# Shaping a minibinder for a bacterial F420-dependent enzyme

Target sequence: MPISEEPFVFQASDALHARTLARLEDEQIGWLGTTGRDGFPHAVPVWFLWRDGRVIVFSEPATAKVRNIRADDRVVFHLEGGEDGEQIAVLRGRAAISPEETAAWLDAIGEEYGRKYAGGLEGLHMSLADMAARYTVVLEITPYQLIAW

Starting binder sequence: GLTRAEAVAELRAEMIAVARAASRSGDPRDREIGQRLWNILVFTDNIEEVSDEAVAEGRRLIERYRS

Predicted structure:
């Protein structure tokens, strides 16, 4: 299906959309696909927060995903597909680099993000402030199409 | 054999497979291993700059899962 010219809006009354929204809220690992320098696809696992119709990802500034998005903002974001690929959720969309850094974003979303990743932060021996000092770039991914089943 | 970059890429593929399996386990020990593997994978996404320490830790976690 071609990507829509308008952002995709989940309909809570749709059972598939409701299940997908629950997974975006609960699951800790997503995959961010970007277009590499030679046009070859690049995909990495990320932490993320679903908020206000967008996927929010924090990154170090000198990573492939940041460089790739600067050159081509078309991205795919997807969740883990279940044991046999039976729970597919893929968002095709566009990524923007926020003009505000992670520390400013955490003023608004840090309680929610920290709650979601409390275990991971503990395992890394990092506070949110420690993370924000290193992962200063904020990626906002606006979905335009959902591919799910 | 393999270059360092190729060996790291192979290790990351293995870490992903183990992290998935471990995260789905009913055993809390396995789920902790899975979480730690995912943390390494998320915070070392520049494969060319992955430290020897991260490589060693990834290998140790895989061994723990399989032991």
């Amino acid at each position: 299906m071609p990507i829509s010219e308008e952002p995709f809006v989940f309909q809570a009354s749709d059972a598939l959309h409701a299940r997908t929204l629950a997974r975006l809220e609960d699951e800790q690992i997503g995959w961010l696909g970007t277009t590499g320098r030679d046009g070859f696809p690049h995909a990495v696992p990320v932490w993320f927060l679903w908020r206000d119709g967008r996927v929010i990802v924090f990154s170090e500034p000198a990573t492939a995903k940041v460089r790739n998005i600067r050159a081509d903002d078309r991205v795919v974001f997807h969740l883990e597909g279940g044991e046999d690929g039976e729970q597919i959720a893929v968002l095709r969309g566009r990524a923007a680099i926020s003009p505000e850094e992670t520390a400013a974003w955490l003023d608004a979303i840090g309680e929610e993000y920290g709650r979601k990743y409390a275990g991971g932060l503990e395992g890394l021996h990092m506070s949110l402030a420690d993370m924000a000092a290193r992962y200063t770039v904020v990626l906002e991914i606006t979905p335009y199409q959902l591919i799910a089943w | 054999g393999l270059t360092r970059a190729e060996a790291v890429a192979e290790l990351r593929a293995e870490m992903i497979a183990v992290a998935r399996a471990a995260s789905r386990s009913g055993d809390p020990r396995d789920r902790e291993i899975g979480q730690r593997l995912w943390n390494i994978l998320v915070f070392t996404d520049n494969i060319e700059e992955v430290s020897d320490e991260a490589v060693a830790e990834g290998r140790r976690l895989i061994e723990r899962y399989r032991s």

The target is a bacterial PPOX class probable F420-dependent enzyme of the Rv3369 family. Its site includes a largely hydrophobic surface formed by Ile29, Trp31, Val44 through Trp47, Leu124 and Tyr135, along with charged Lys65 and Glu80. The 67-residue minibinder meets it with two helices and the loop after helix 2.

All structures and binding effects here come from computation, not measurement. Each variant makes substitutions in the incumbent, the best binder so far, and is compared with it.

## Helix 2 and the surface around target Trp47

What does Phe43Tyr do to a binder ring that rests against target Trp47, Leu124 and Tyr135?

Prediction: The variant is predicted to bind more weakly. Tyr43 trades target Trp47 for Arg134, and binder Asp45 loses target Val44. The added hydroxyl may suit this hydrophobic patch poorly.

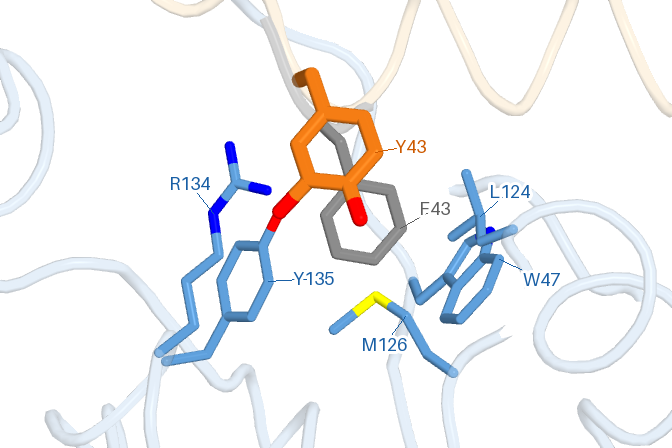
Phe43Tyr near target Trp47, Leu124, Arg134 and Tyr135, with the old side chain gray, the new one orange and target residues blue. The close-ups each come from a single predicted structure, whose polar contacts are dashed; the text goes by what most predictions agree on, which may be fewer bonds.

How do Gln35Met, Asn39Lys and Val42Leu fare together? Gln35 grazes target Gln28, Gly119 and Gly120, Asn39 touches Leu124, and Val42 sits on Pro45, Val46 and Trp47.

Prediction: They are expected to reduce affinity sharply. No reliable bound arrangement emerges, so contacts cannot explain why. Charge at 39 or bulk at 42 may be responsible.

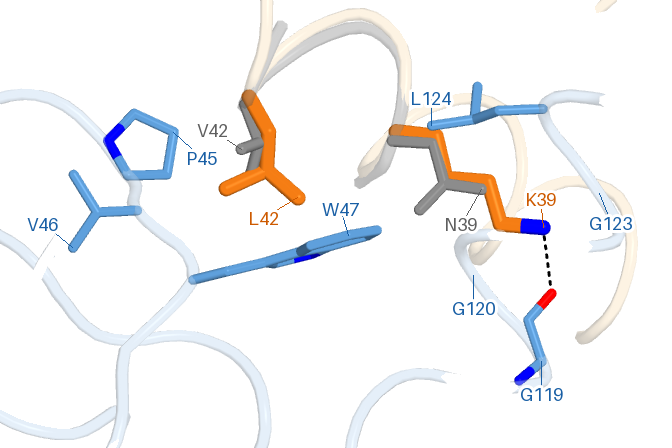
Val42Leu and Asn39Lys beside target Pro45, Val46, Trp47 and Leu124.

What about three aromatic substitutions, Ile16Tyr, Leu41Tyr and Phe43Trp? Ile16 contacts target Trp31, Leu41 skims Pro45, and Phe43 occupies the Trp47 patch.

Prediction: This set is predicted to weaken binding greatly. Tyr16 keeps target Trp31, Tyr41 leans on Pro45, and Trp43 adds Met126, Met131 and a backbone hydrogen bond to Tyr135. However, binder Arg20 and Trp38 both lose target Glu80. The larger rings may gain local contact at the expense of overall fit.

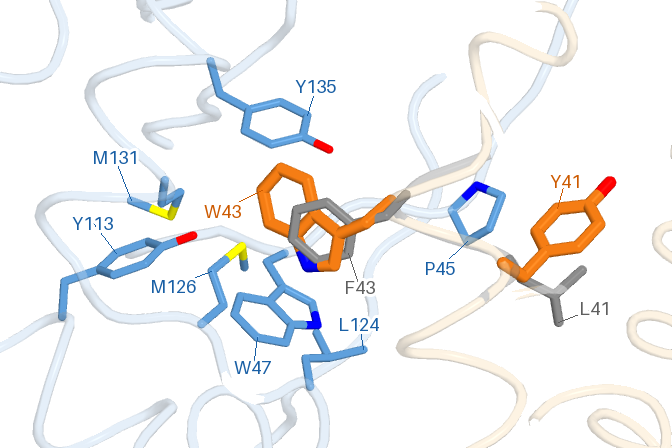
Phe43Trp and Leu41Tyr with target Pro45, Trp47, Met126, Met131 and Tyr135.

What happens with Asn39Thr alone, where the asparagine touches target Leu124?

Prediction: The variant is predicted to bind more tightly and becomes the incumbent. Thr39 reaches target Trp47 and Gly120 as well as Leu124, while binder Phe43 gains target Met131. Threonine's compact shape and methyl group probably fit here better than an amide.

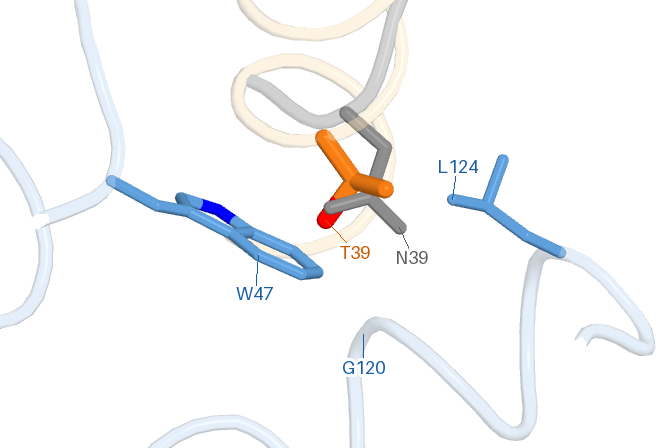
Asn39Thr among target Trp47, Gly120 and Leu124.

## The salt bridges and the hydrophobic center

What follows from Arg20Leu, Val42Ala and Asp45Tyr? Arg20 forms a salt bridge with target Glu80, and Val42 covers Pro45 through Trp47. Asp45 touches target Val44 and pairs with Lys65, close to the like-charged Glu60.

Prediction: A large loss of affinity is expected, and the binder cannot be placed with confidence. Removing both salt bridges while shrinking a central side chain plausibly leaves too little to hold it.

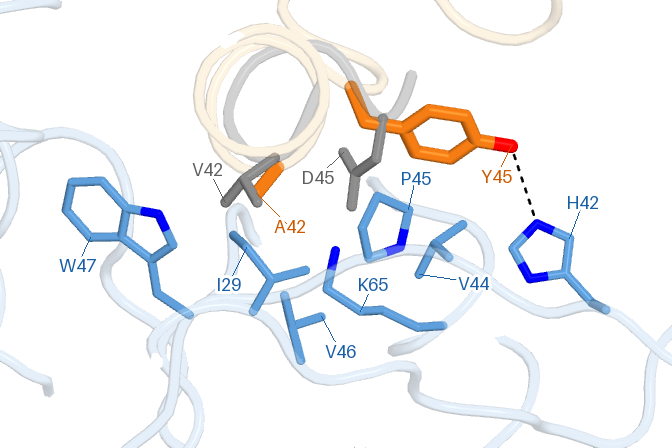
Val42Ala and Asp45Tyr near target Val44, Pro45, Trp47 and Lys65.

How does the binder respond to Ile16Gly, Gln35Val and Phe43Ile? Ile16 meets target Trp31, Gln35 meets Gly119, and Phe43 contacts Trp47, Leu124, Met131 and Tyr135.

Prediction: It is predicted to bind far more weakly. Val35 retains target Gly119, but Gly16 makes no lasting contact and Ile43 keeps only Leu124. Lost hydrophobic packing is a likely cause, and glycine may also loosen helix 1.

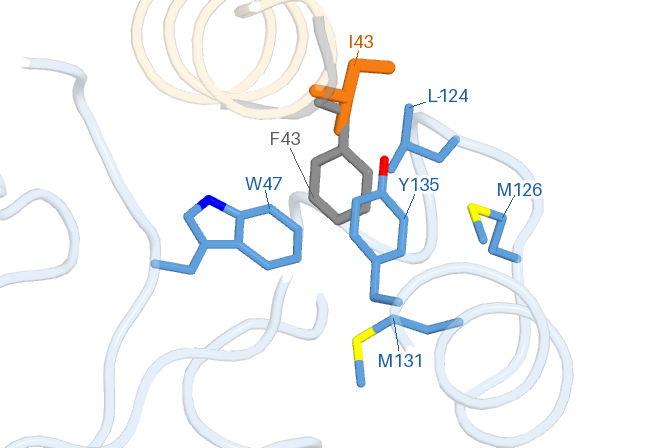
Phe43Ile with target Trp47, Leu124, Met131 and Tyr135.

What does Val42Met do by itself, at the position over target Pro45, Val46 and Trp47?

Prediction: It is expected to reduce affinity greatly. Met42 keeps those partners and adds target Ile29, but binder Thr39 loses target Trp47 and Gly120, and binder Phe43 loses Met131. The longer side chain may prop its neighbors away from the surface.

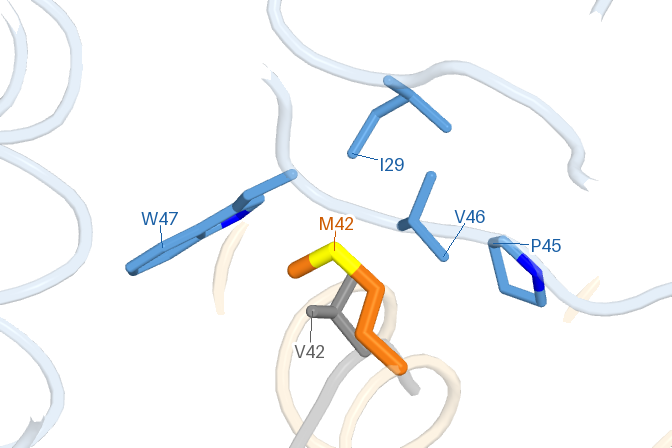
Val42Met against target Ile29, Pro45, Val46 and Trp47.

And Arg20Asn, which replaces the salt-bridge partner of target Glu80?

Prediction: Binding is predicted to weaken markedly. Short, neutral Asn20 hardly reaches Glu80. With no other substitution involved, this suggests that arginine's charge, its reach or both matter.

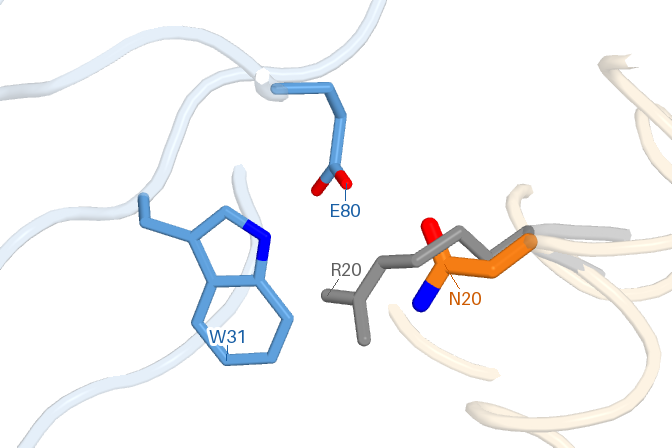
Arg20Asn beside target Trp31 and Glu80.

What comes of combining Val8Ile, Gln35Met and Asp45Glu? Val8 has no regular target contact, Gln35 rests on target Gly119, and Asp45 engages Val44 and Lys65 near Glu60.

Prediction: The combination is expected to enhance affinity and becomes the incumbent. Ile8 stays off the interface, and Met35 keeps target Gly119. Glu45 holds target Val44 and Lys65, adds Thr63 and no longer sits close to Glu60, while binder Phe43 loses a backbone hydrogen bond to Tyr135. The longer acid may ease repulsion, though no single substitution can be credited.

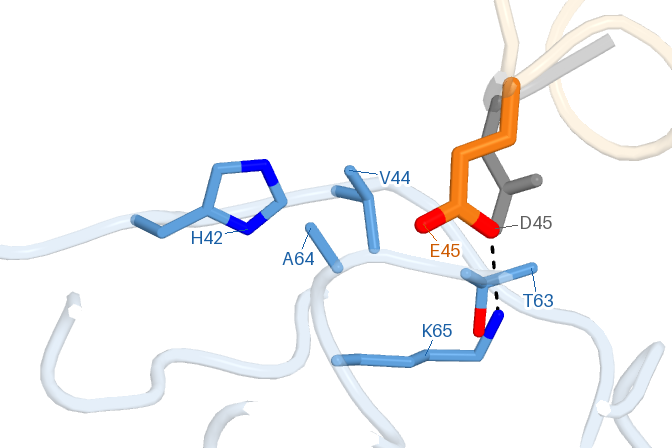
Asp45Glu with target Val44, Thr63 and Lys65.

What is the effect of Thr39Ile, where threonine nestles against target Trp47, Gly120 and Leu124?

Prediction: This variant is predicted to bind much more weakly. Ile39 loses target Trp47, and binder Phe43 loses its contacts with target Met126 and Met131. Both side chains are branched, so isoleucine's extra size or missing hydroxyl is the likely problem.

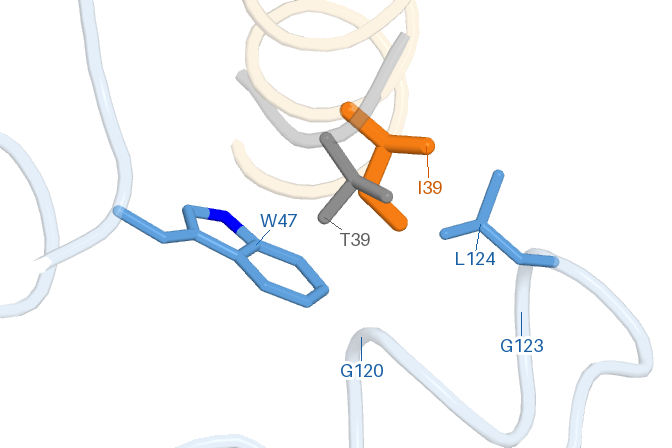
Thr39Ile near target Trp47, Gly120 and Leu124.

## The rim and the outer surface

How do Arg24Met, Glu45Asp and Asn46Asp play out? Arg24 now only brushes target Gly82 and Glu83, Glu45 contacts Val44, Thr63 and Lys65, and Asn46 hydrogen-bonds to the backbone of target Ala62.

Prediction: Together they are predicted to weaken binding. Met24 lies against target Glu83, but Asp45 keeps only Val44, and Asp46 gives up the hydrogen bond. The loop's lost polar interactions probably account for the decline.

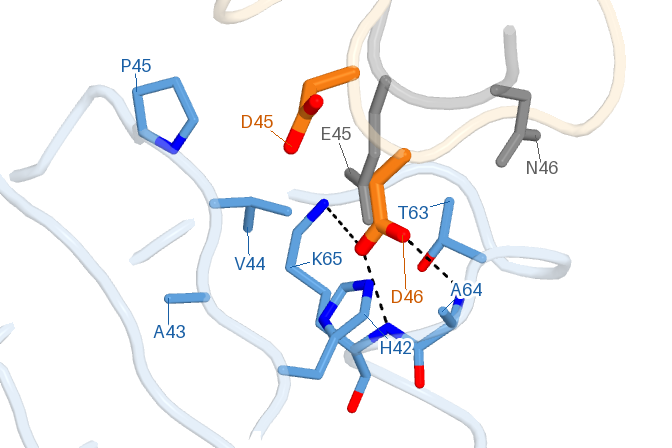
Glu45Asp and Asn46Asp alongside target Val44, Thr63 and Lys65.

Does Glu10Leu matter, at a helix 1 position with no persistent target contact?

Prediction: Affinity is expected to stay about the same, and the incumbent remains. Leu10 does not engage the target either, which likely explains the indifference.

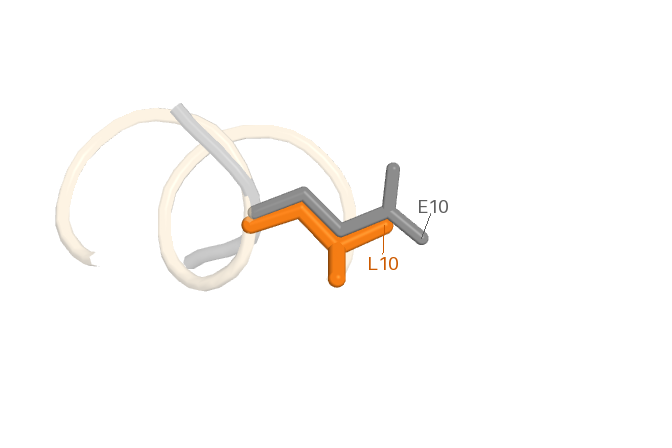
Glu10Leu, with no target residue near enough to show.

What about Arg24Asn, given the arginine's light touch on target Gly82 and Glu83?

Prediction: Predicted binding is essentially unchanged, so the substitution is not kept. Asn24 settles against both residues, suggesting that closer contact at this edge is worth little.

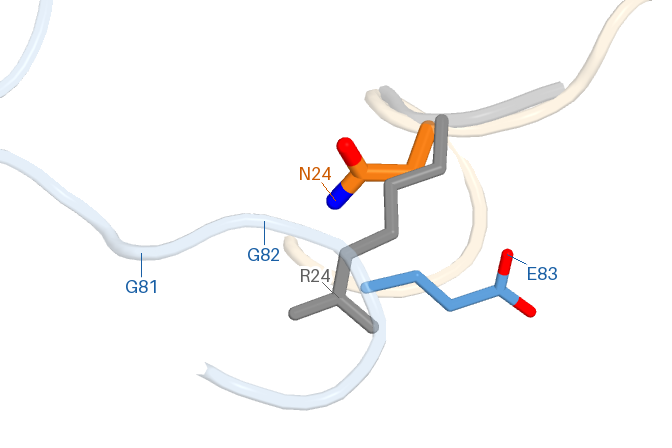
Arg24Asn next to target Gly81, Gly82 and Glu83.

What do Arg24Pro, Arg36Trp and Leu41Ala do together? Arg24 grazes target Gly82 and Glu83, Arg36 has no stable partner on the target, and Leu41 skims Pro45.

Prediction: They are expected to reduce affinity steeply. Pro24 and Trp36 make no lasting contact, and Ala41 still skims target Pro45. The binder shifts, losing Arg20's packing against target Glu80, Met35's contact with Gly119 and Asn46's bond to Ala62. Proline, which lacks a backbone hydrogen-bond donor, may distort helix 1.

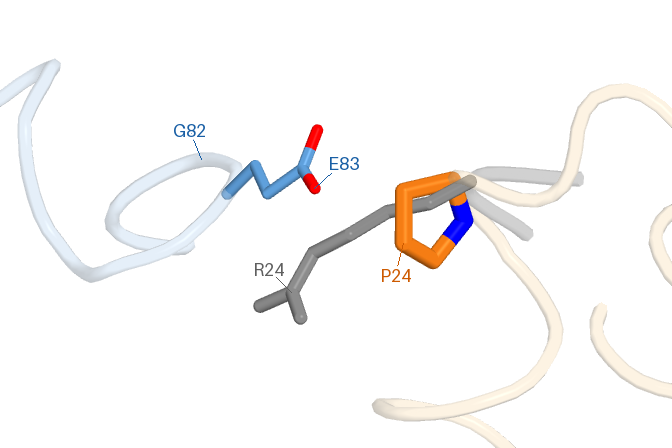
Arg24Pro by target Gly82 and Glu83.

## Around target Trp31 and across the site

How does the binder take Ile16Val, Arg29Ala and Arg64Glu? Of the original residues, only Ile16 consistently touches the target, at Trp31.

Prediction: It is predicted to bind about as tightly, and the incumbent stays. Val16 still meets target Trp31, and binder Phe43 regains its backbone hydrogen bond to Tyr135. A slightly smaller branched side chain appears sufficient at 16.

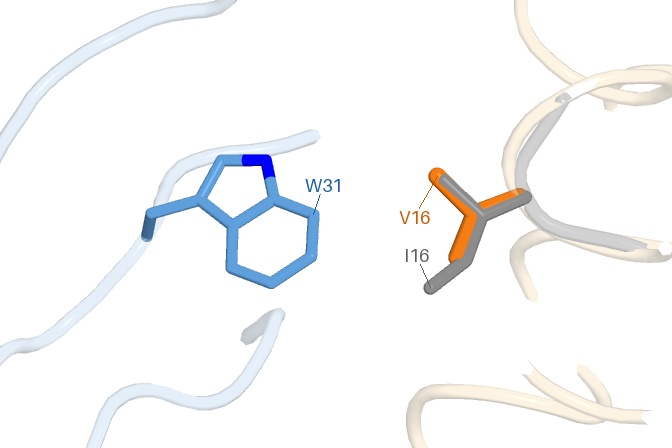
Ile16Val against target Trp31.

What results from Met35Ile, Trp38Phe and Asn46Ser? Met35 touches target Gly119, Trp38 spans Ile29, Trp31, Pro45 and Glu80, and Asn46 bonds to Ala62.

Prediction: Much weaker binding is predicted. Ile35 only brushes target Gln28, Phe38 retains just Ile29, and Ser46 disengages. Losing tryptophan's broad ring is a plausible cause, although all three positions give up contact.

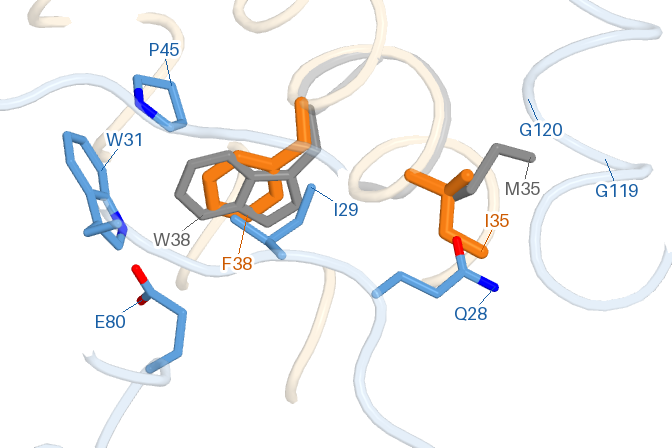
Trp38Phe and Met35Ile with target Gln28, Ile29, Trp31, Pro45, Glu80 and Gly119.

Where do Ile16Tyr, Arg24Leu and Glu45Phe lead? Ile16 sits on target Trp31, Arg24 skims Gly82 and Glu83, and Glu45 pairs with Lys65 while touching Val44 and Thr63.

Prediction: The set is predicted to weaken binding severely. Tyr16 adds target Pro45 and Leu24 meets Glu83, but Phe45 finds no steady partner. Binder Arg20 also loses packing against target Glu80, and Phe43 against Met126 and Met131. The missing Lys65 salt bridge and crowding at 16 could both contribute.

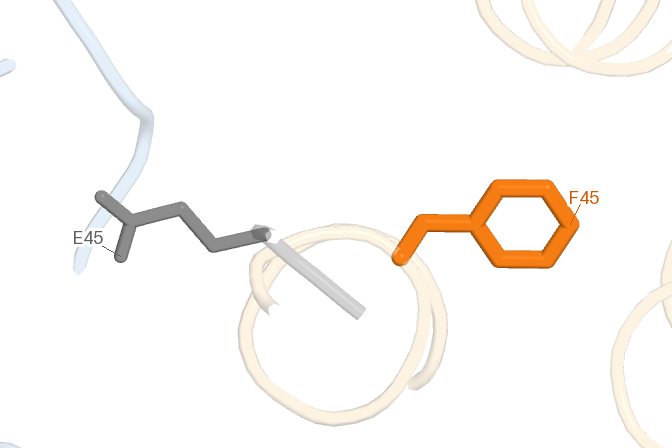
Glu45Phe, with the old binder laid onto the new pose and no target residue close enough to draw.

What happens with Ile16Trp, Met35Leu and Phe43Val? Ile16 contacts target Trp31, Met35 contacts Gly119, and Phe43 lies among Trp47, Leu124, Met126, Met131 and Tyr135.

Prediction: The variant is predicted to bind far more weakly. Trp16 adds target Pro45, and Leu35 moves to Gln28 and Ile29. Val43 makes backbone hydrogen bonds to target Arg134 and Tyr135 but packs only against Leu124, while binder Arg20 and Trp38 lose target Glu80. The new contacts apparently cannot replace the phenyl ring and the salt bridge.

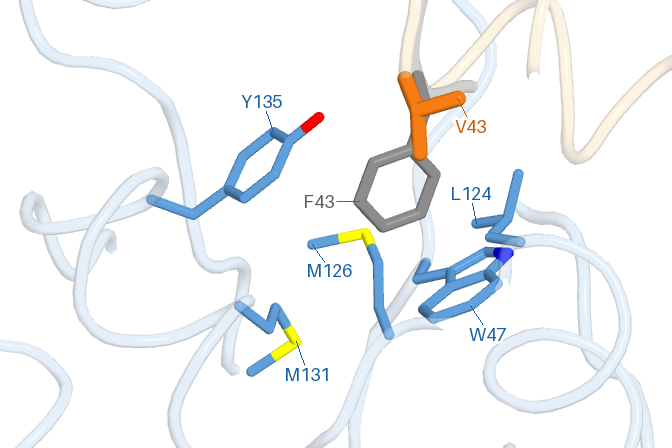
Phe43Val amid target Trp47, Leu124, Met126, Met131 and Tyr135.

## The whole interface

The best design carries Val8Ile, Gln35Met, Asn39Thr and Asp45Glu. It is predicted to bind far more tightly than the starting binder, and its interface is modelled with confidence.

Final binder sequence: GLTRAEAIAELRAEMIAVARAASRSGDPRDREIGMRLWTILVFTENIEEVSDEAVAEGRRLIERYRS

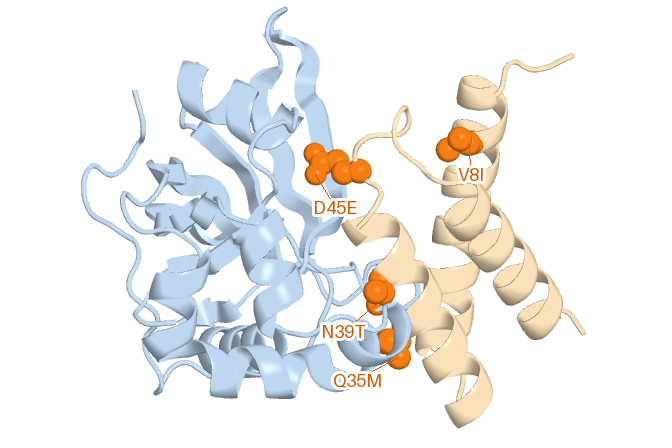
The final complex, with the target pale blue, the binder pale orange and side chains that differ from the start as orange spheres.

The predictions favor a closely fitted, mostly hydrophobic face on binder helix 2. That means broad Trp38 over target Ile29, Trp31 and Pro45, compact Thr39 and Val42 against target Trp47, and Phe43 in the patch around target Leu124 and Tyr135. At binder position 16, they favor a modest branched side chain, isoleucine or valine, on target Trp31.

Around that center, they favor polar side chains with enough reach: binder Arg20 for target Glu80 and, on evidence from combined substitutions, Glu45 for target Lys65 and Asn46 for the Ala62 backbone. Binder positions 10, 29 and 64 look tolerant, and 24 accepts asparagine.

The predictions argue against enlarging binder positions 39 or 42, replacing Phe43 or dropping either salt bridge. Aromatics at 16 and proline at 24 are also suspect, though they appear only in combinations. On this target, an added contact is not expected to help when it costs the binder several established ones.